# Fitting a minibinder to a glutaredoxin domain

A tryptophan, with its broad indole ring, is the landmark of this site on a glutaredoxin domain-containing protein from Bacillales. It sits on a helix among hydrophobic and charged neighbours, and the design facing it is an 80-residue helical minibinder. All structures and binding effects described here are computed, not measured.

Target sequence: MKLYTKTICPKCLWVKSELENAGLAADLVNIDHDEEAKQAIVNAGFLSVPVLEADGKMIGDVKEIVSHIELIAQ

Starting binder: SVNAVKALVKSLSPSKQRKAKALMIDLVKTMMAVKGEDDSKVDAMSSDDLIDYMAKNGVLKVARDIIANVDKYAPDSDNN

Modelled complex:
Amino acid sequence: MKLYTKTICPKCLWVKSELENAGLAADLVNIDHDEEAKQAIVNAGFLSVPVLEADGKMIGDVKEIVSHIELIAQ
Amino acid sequence: SVNAVKALVKSLSPSKQRKAKALMIDLVKTMMAVKGEDDSKVDAMSSDDLIDYMAKNGVLKVARDIIANVDKYAPDSDNN
Repeated sequence: MKLYTKTICPKCLWVKSELENAGLAADLVNIDHDEEAKQAIVNAGFLSVPVLEADGKMIGDVKEIVSHIELIAQ
Repeated sequence: SVNAVKALVKSLSPSKQRKAKALMIDLVKTMMAVKGEDDSKVDAMSSDDLIDYMAKNGVLKVARDIIANVDKYAPDSDNN
């Protein structure tokens, strides 16, 4: 899994905490320092972070991200 | 501990306390939206109340990180 973040993102910290609590590994990608990654989420229709990429699908709504993490962790 | 985080926010300047509170409010509103809870009273919560809520919901570490790094997380920070 990949988590798209920014340097200044409290919601990203929450999602990261949820992943850690679930024992799930994700690669953190800071879009402030990665123009290709920023363009990838923009092309997928996302205007903000966090964005979770799992199995080639992007999830950009925090509620959906947390729900997805909970489903995997059960 | 919860008390340690409450003491940490009180060690900030008044300006930084307001910035940290604003960041915690925004996050708590997001958490309440995810849970389907009513967020209409969150703007009236004190920093202590916000920290208590975040601790109760298992994210006390996030509260501490916001407070310890408030200058990085300030709402007026201009980045993409």

In the starting model, binder helix 2 lays L27, M31 and V34 against that tryptophan, target W14, while binder T30 meets target K11 and V62. From helix 4, binder K61 forms a salt bridge with target E20, and binder V62 and I66 rest on target L13 and P10, respectively. Binder loop residue Y73 covers target I8 and P10.

Each mutant is compared with the parent sequence, meaning the best design so far.

## 1. S77D

Carrying S77D, the binder is predicted to attach to the target about as firmly as before. Position 77 lies in a binder loop, and neither serine nor aspartate keeps a contact with the target, so the added charge has no evident partner. The parent sequence stays.

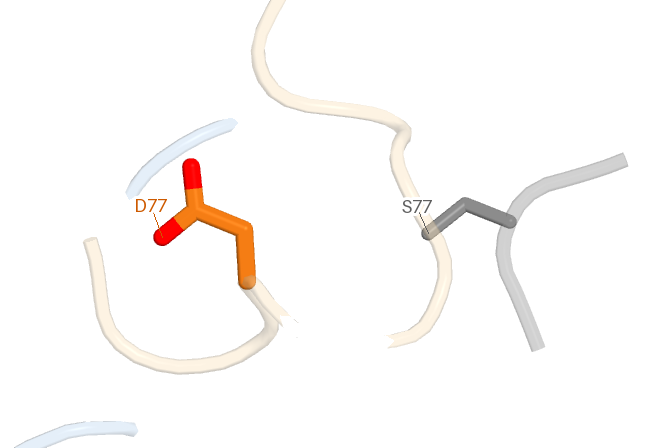
S77D, with the old side chain gray and the new one orange; target residues, blue in close-ups, are too distant to appear here. The close-ups each come from a single predicted structure, whose polar contacts are dashed; the text follows the consensus of the predictions, so the two can differ.

## 2. I66L and K72R

Assuming the binder acquires I66L and K72R, the complex is expected to be about as stable as before. Both lie on helix 4. Leucine keeps isoleucine's contact with target P10 and adds L13, while arginine settles against target I8, which lysine only grazes. Elsewhere, binder L27 loses target K11 and binder T30 loses target V62, so gains and losses may cancel. Neither mutation is kept.

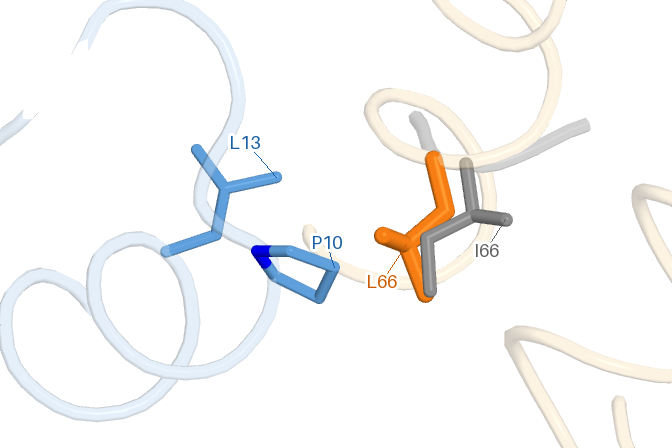
I66L beside target P10 and L13.

## 3. L23M

If we introduce L23M, predicted binding holds steady. On helix 2, methionine leans on target P10 where leucine only brushes it, but binder T30 slips off target V62. Another long hydrophobic side chain seems acceptable here without offering an advantage, and L23 stays.

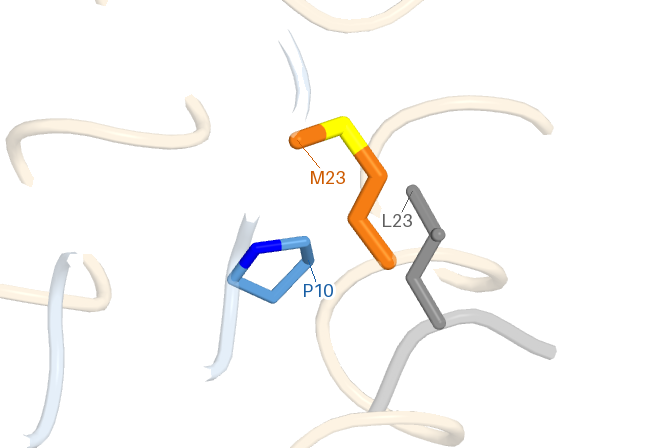
L23M beside target P10.

## 4. V59F and V62T

There is reason to expect that V59F with V62T makes binding much weaker. In the parent's helix 4, V59 lightly touches target W14 and S17, and V62 rests on target L13. The mutant cannot be placed reliably on the target, so its contacts are unknown. A bulky ring at 59 or a polar hydroxyl facing L13 could be responsible, but the pair does not tell us which. Both are dropped.

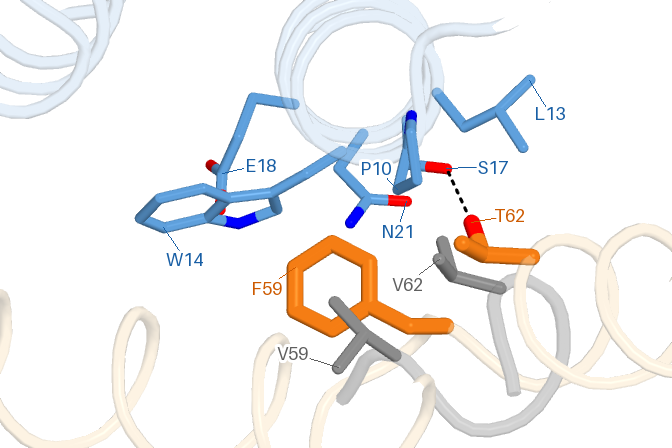
V59F and V62T with target P10, L13, W14, S17, E18 and N21.

## 5. Y73L

Against the parent sequence, Y73L is predicted to give a far better binder. Tyrosine in this binder loop lies against target I8 and P10, whereas leucine scarcely reaches I8. Meanwhile, binder L23 gains packing on target I8, and binder L27 loses target K11.

These contacts do not readily explain so large a gain. Perhaps the smaller, aliphatic side chain lets its neighbours seat more comfortably. Y73L enters the parent sequence.

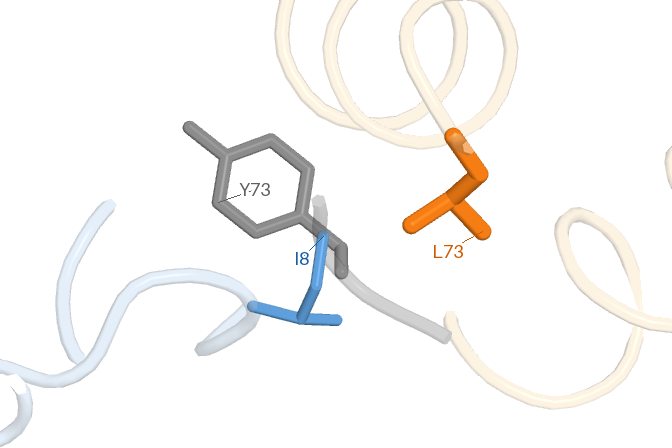
Y73L beside target I8.

## 6. L23A and L73Y

Following L23A and L73Y, the modelled complex shows greatly impaired binding. Alanine gives up leucine's packing on target I8 and P10, and the restored tyrosine again covers both. Because this mutant undoes the previous large gain, we cannot assign the loss to alanine. The parent keeps both leucines.

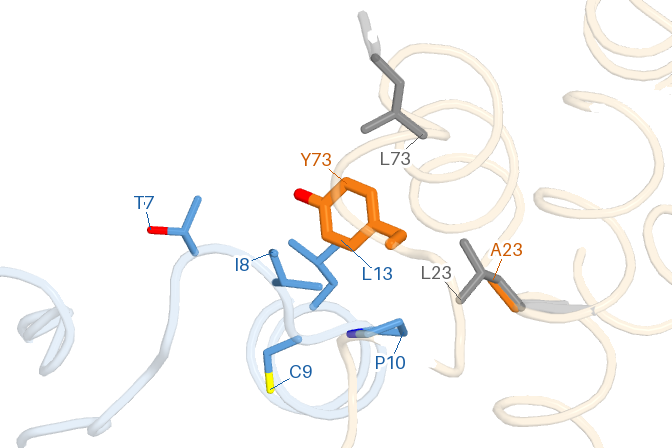
L23A and L73Y with target T7, I8, C9, P10 and L13.

## 7. L23Q

Carrying L23Q, the binder is expected to attach less firmly. Leucine sits against target I8 and P10, but glutamine only skims P10, and the binder shifts. Binder L27, V34 and N69 pick up target K11, V66 and I8, respectively, while binder D65 leaves target L13. A polar amide probably suits this hydrophobic patch poorly, and the mutation is set aside.

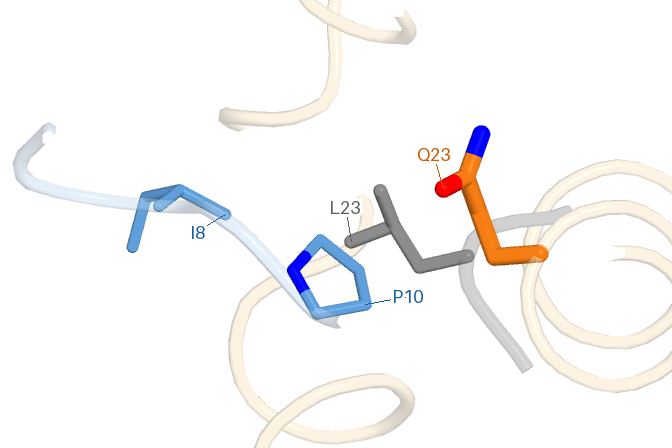
L23Q beside target I8 and P10.

## 8. V59H

Assuming the binder acquires V59H, the predicted complex is about as stable as before. Valine hardly reaches target W14, whereas histidine both packs against and hydrogen-bonds to target W14, S17 and E18. The backbone of binder G58 also bonds to target N21, and binder L27 and K72 gain target K11 and I8, respectively.

However, binder L23 comes off target I8 and P10, and binder D65 off target L13. The lost packing may offset the new bonds. The parent is unchanged.

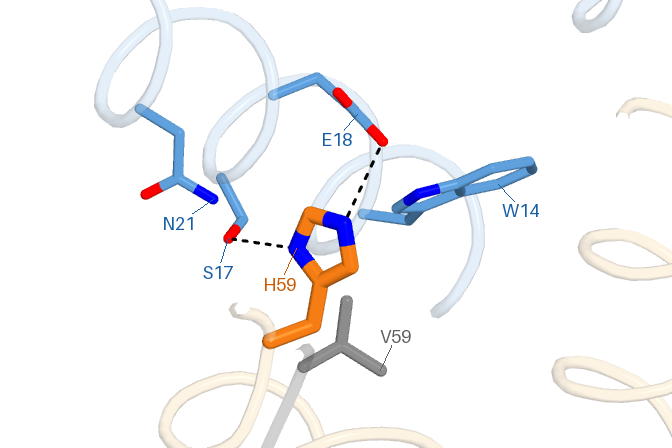
V59H among target W14, S17, E18 and N21.

## 9. V59H and N69E

If we introduce V59H together with N69E, we see tighter predicted binding. Histidine again engages target W14, S17 and E18, and binder G58 again bonds to target N21. Further along helix 4, N69 only grazes target T7, I8 and L13, whereas glutamate packs against I8 and hydrogen-bonds to its backbone. Binder T30 loses target W14.

Since V59H alone is neutral, N69E appears to tip the balance, perhaps by securing the other end of the helix. Whether it would help without histidine is untested. Both mutations are carried forward.

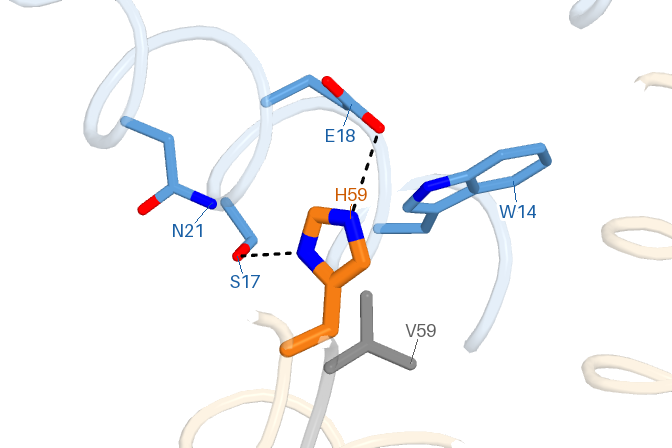
V59H in the double mutant, with target W14, S17, E18 and N21.

## 10. H59F

There is reason to expect that H59F weakens binding sharply. Phenylalanine still lies against target W14 and E18, but its ring cannot make histidine's hydrogen bonds. The bond from binder G58 to target N21 also disappears, as does the packing of binder E69 on target I8. This partly polar spot seems to need more than an aromatic ring, which also fits mutant 4. H59 stays.

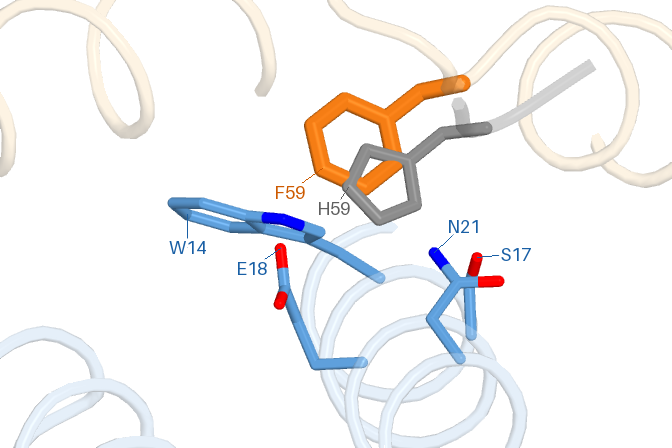
H59F among target W14, S17, E18 and N21.

## 11. L23V

Against the parent sequence, L23V is predicted to give a poorer binder. Both side chains contact target P10, and binder T30 regains target W14, but binder V62 loses W14 and binder I66 loses P10. The shorter, beta-branched valine may alter how the two helices sit, suggesting that length matters alongside hydrophobicity. Leucine is retained.

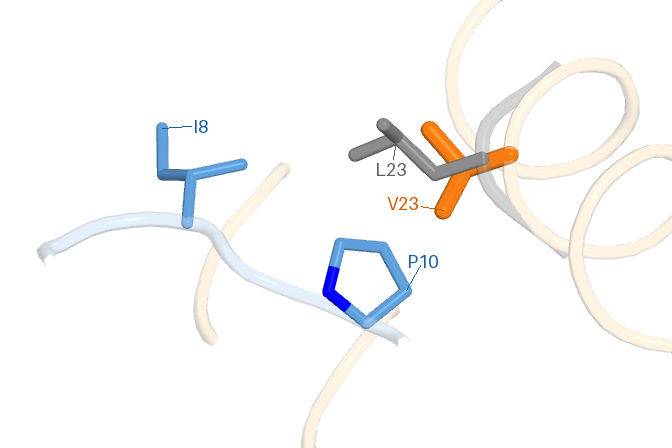
L23V beside target I8 and P10.

## 12. M54F

Following M54F, the complex shows improved binding in the prediction. Position 54 is on binder helix 3, where neither methionine nor phenylalanine makes a lasting target contact, so the contacts do not explain the gain. Better packing within the binder is one possibility. M54F joins the parent sequence.

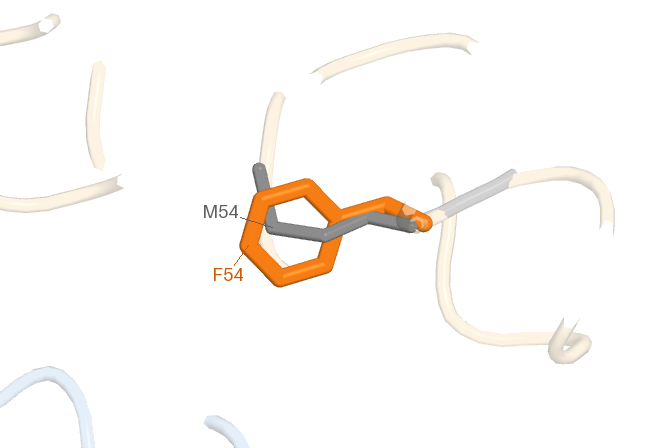
M54F, with no target residue near enough to be drawn.

## 13. E69R

Carrying E69R, the binder is predicted to attach with about equal firmness. In the current parent's model, glutamate only brushes target T7 and I8. Arginine hydrogen-bonds to the T7 backbone and rests on I8. That opposite charges fare alike suggests negative charge is not essential at 69. The parent keeps E69.

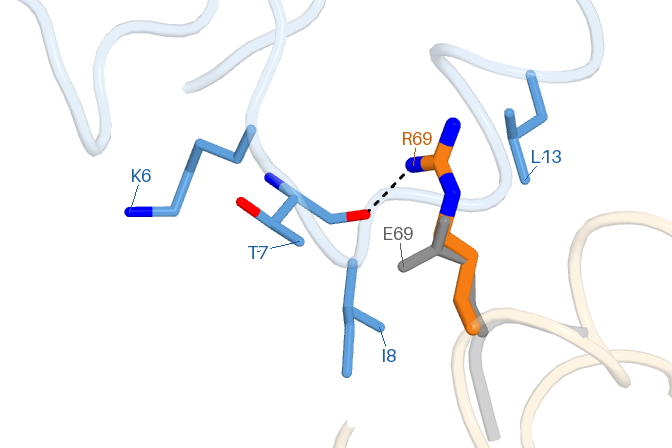
E69R with target K6, T7, I8 and L13.

## 14. L73I

Assuming the binder acquires L73I, the computed stability of the complex is essentially unchanged. Leucine now sits against target I8, and isoleucine does the same. This loop position seems to accept either branching pattern in a medium-sized aliphatic side chain. L73 remains.

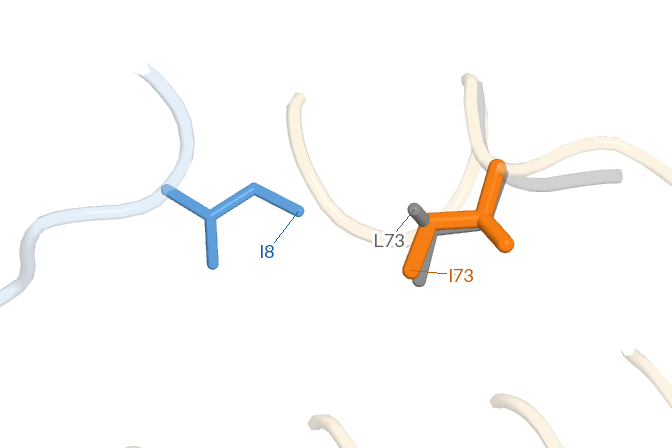
L73I beside target I8.

## 15. T30M

If we introduce T30M, the prediction is looser binding. From helix 2, threonine lightly touches target K11, W14 and V62, whereas methionine packs against K11 alone. The longer side chain may fit this space less well, although the contacts give no clear cause. The mutation is dropped.

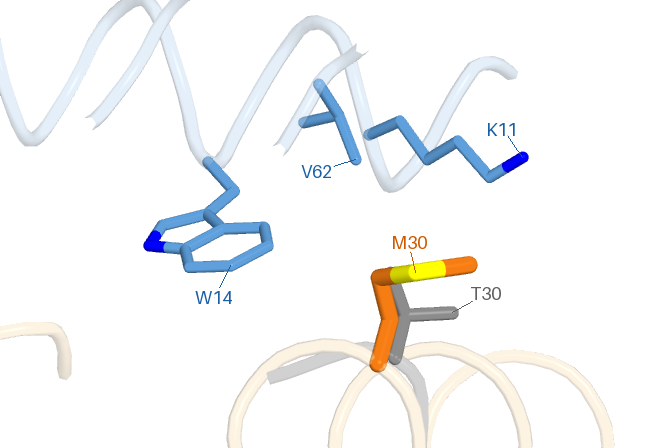
T30M with target K11, W14 and V62.

## 16. L27P

There is reason to expect that L27P makes binding far weaker. Leucine spans target P10, K11 and W14, while proline reaches only P10. Proline also lacks the backbone amide hydrogen that a helix relies on, so it may distort helix 2. A new salt bridge from binder D26 to target K11 and packing of binder T30 on target W14 do not compensate. L27 stays.

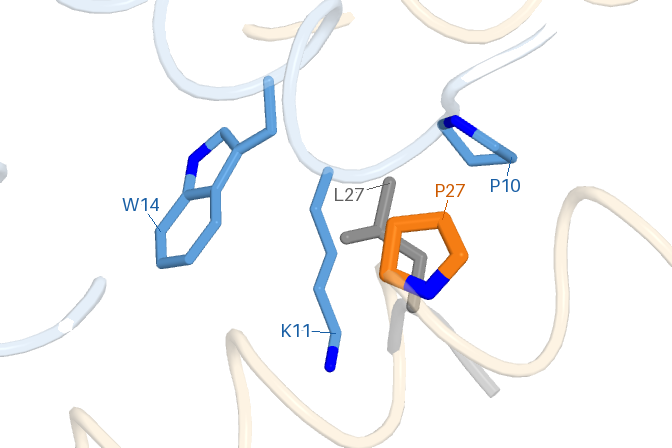
L27P with target P10, K11 and W14.

## 17. D65R

Against the parent sequence, D65R is predicted to leave binding about the same. Both side chains extend from helix 4 to lie on target L13. Arginine adds a salt bridge with target E20 but also approaches the positive charge of target K16, so attraction and repulsion may balance. D65 is retained.

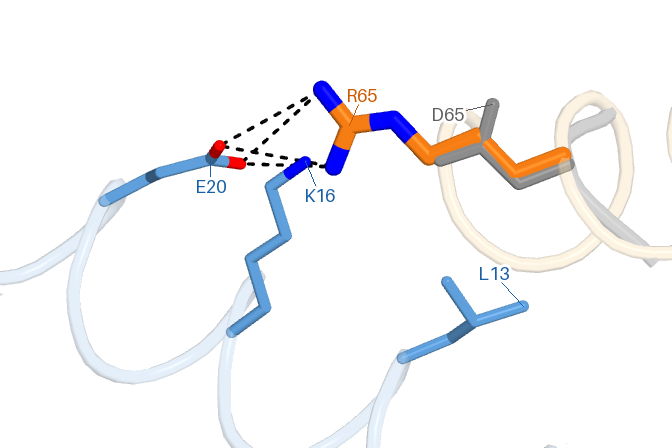
D65R with target L13, K16 and E20.

## 18. L27E

Following L27E, the modelled complex shows severely impaired binding. Glutamate still lies against target P10 and W14, and exchanges leucine's packing on K11 for a hydrogen bond to its backbone. Binder V62 loses target W14 as binder T30 gains it, and binder D65 forms a salt bridge with target K16. Burying a carboxylate between two largely nonpolar rings probably costs more than these additions repay. The parent keeps L27.

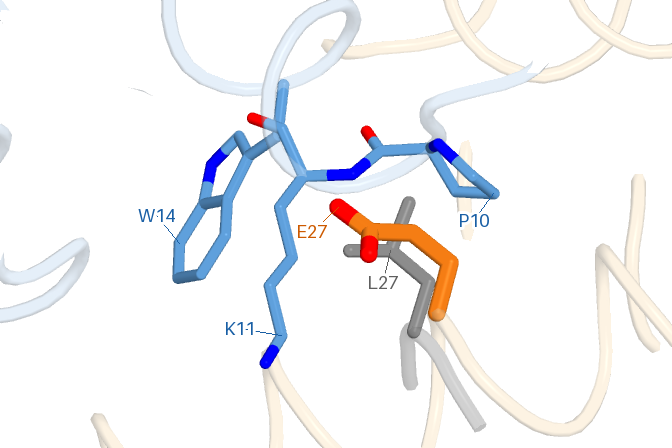
L27E with target P10, K11 and W14.

## What this target wants from a binder

The best design is mutant 12, which carries M54F, V59H, N69E and Y73L. It is predicted to bind far better than the starting design, and its interface is modelled with confidence.

Final binder: SVNAVKALVKSLSPSKQRKAKALMIDLVKTMMAVKGEDDSKVDAMSSDDLIDYFAKNGHLKVARDIIAEVDKLAPDSDNN

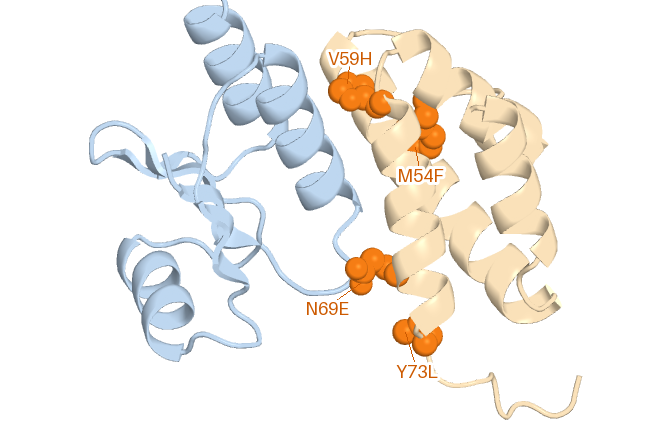
The final complex, with the target pale blue, the binder pale orange and the side chains that differ from the start as orange spheres.

The predictions favor hydrophobic cover over target I8, P10, L13 and W14. Binder L27 is central, spanning target P10, K11 and W14. Binder M31, V34 and V62 also surround W14, and binder I66 meets P10, though none of these four is mutated alone. Binder position 23 suits a long nonpolar side chain such as leucine or methionine, and position 73 suits leucine or isoleucine beside target I8.

At the polar edge, the models favor binder H59, hydrogen-bonded to target S17 and E18, accompanied by a long polar side chain of either charge at 69. The binder's G58 backbone bonds to target N21, and binder K61 pairs with target E20. Away from the interface, phenylalanine is preferred to methionine at binder position 54.

In the binder, the predictions argue against proline or glutamate at 27, glutamine or valine at 23, methionine at 30, phenylalanine at 59 and tyrosine at 73. They also favor judging the whole interface, since a contact gained in one place often comes with another lost elsewhere.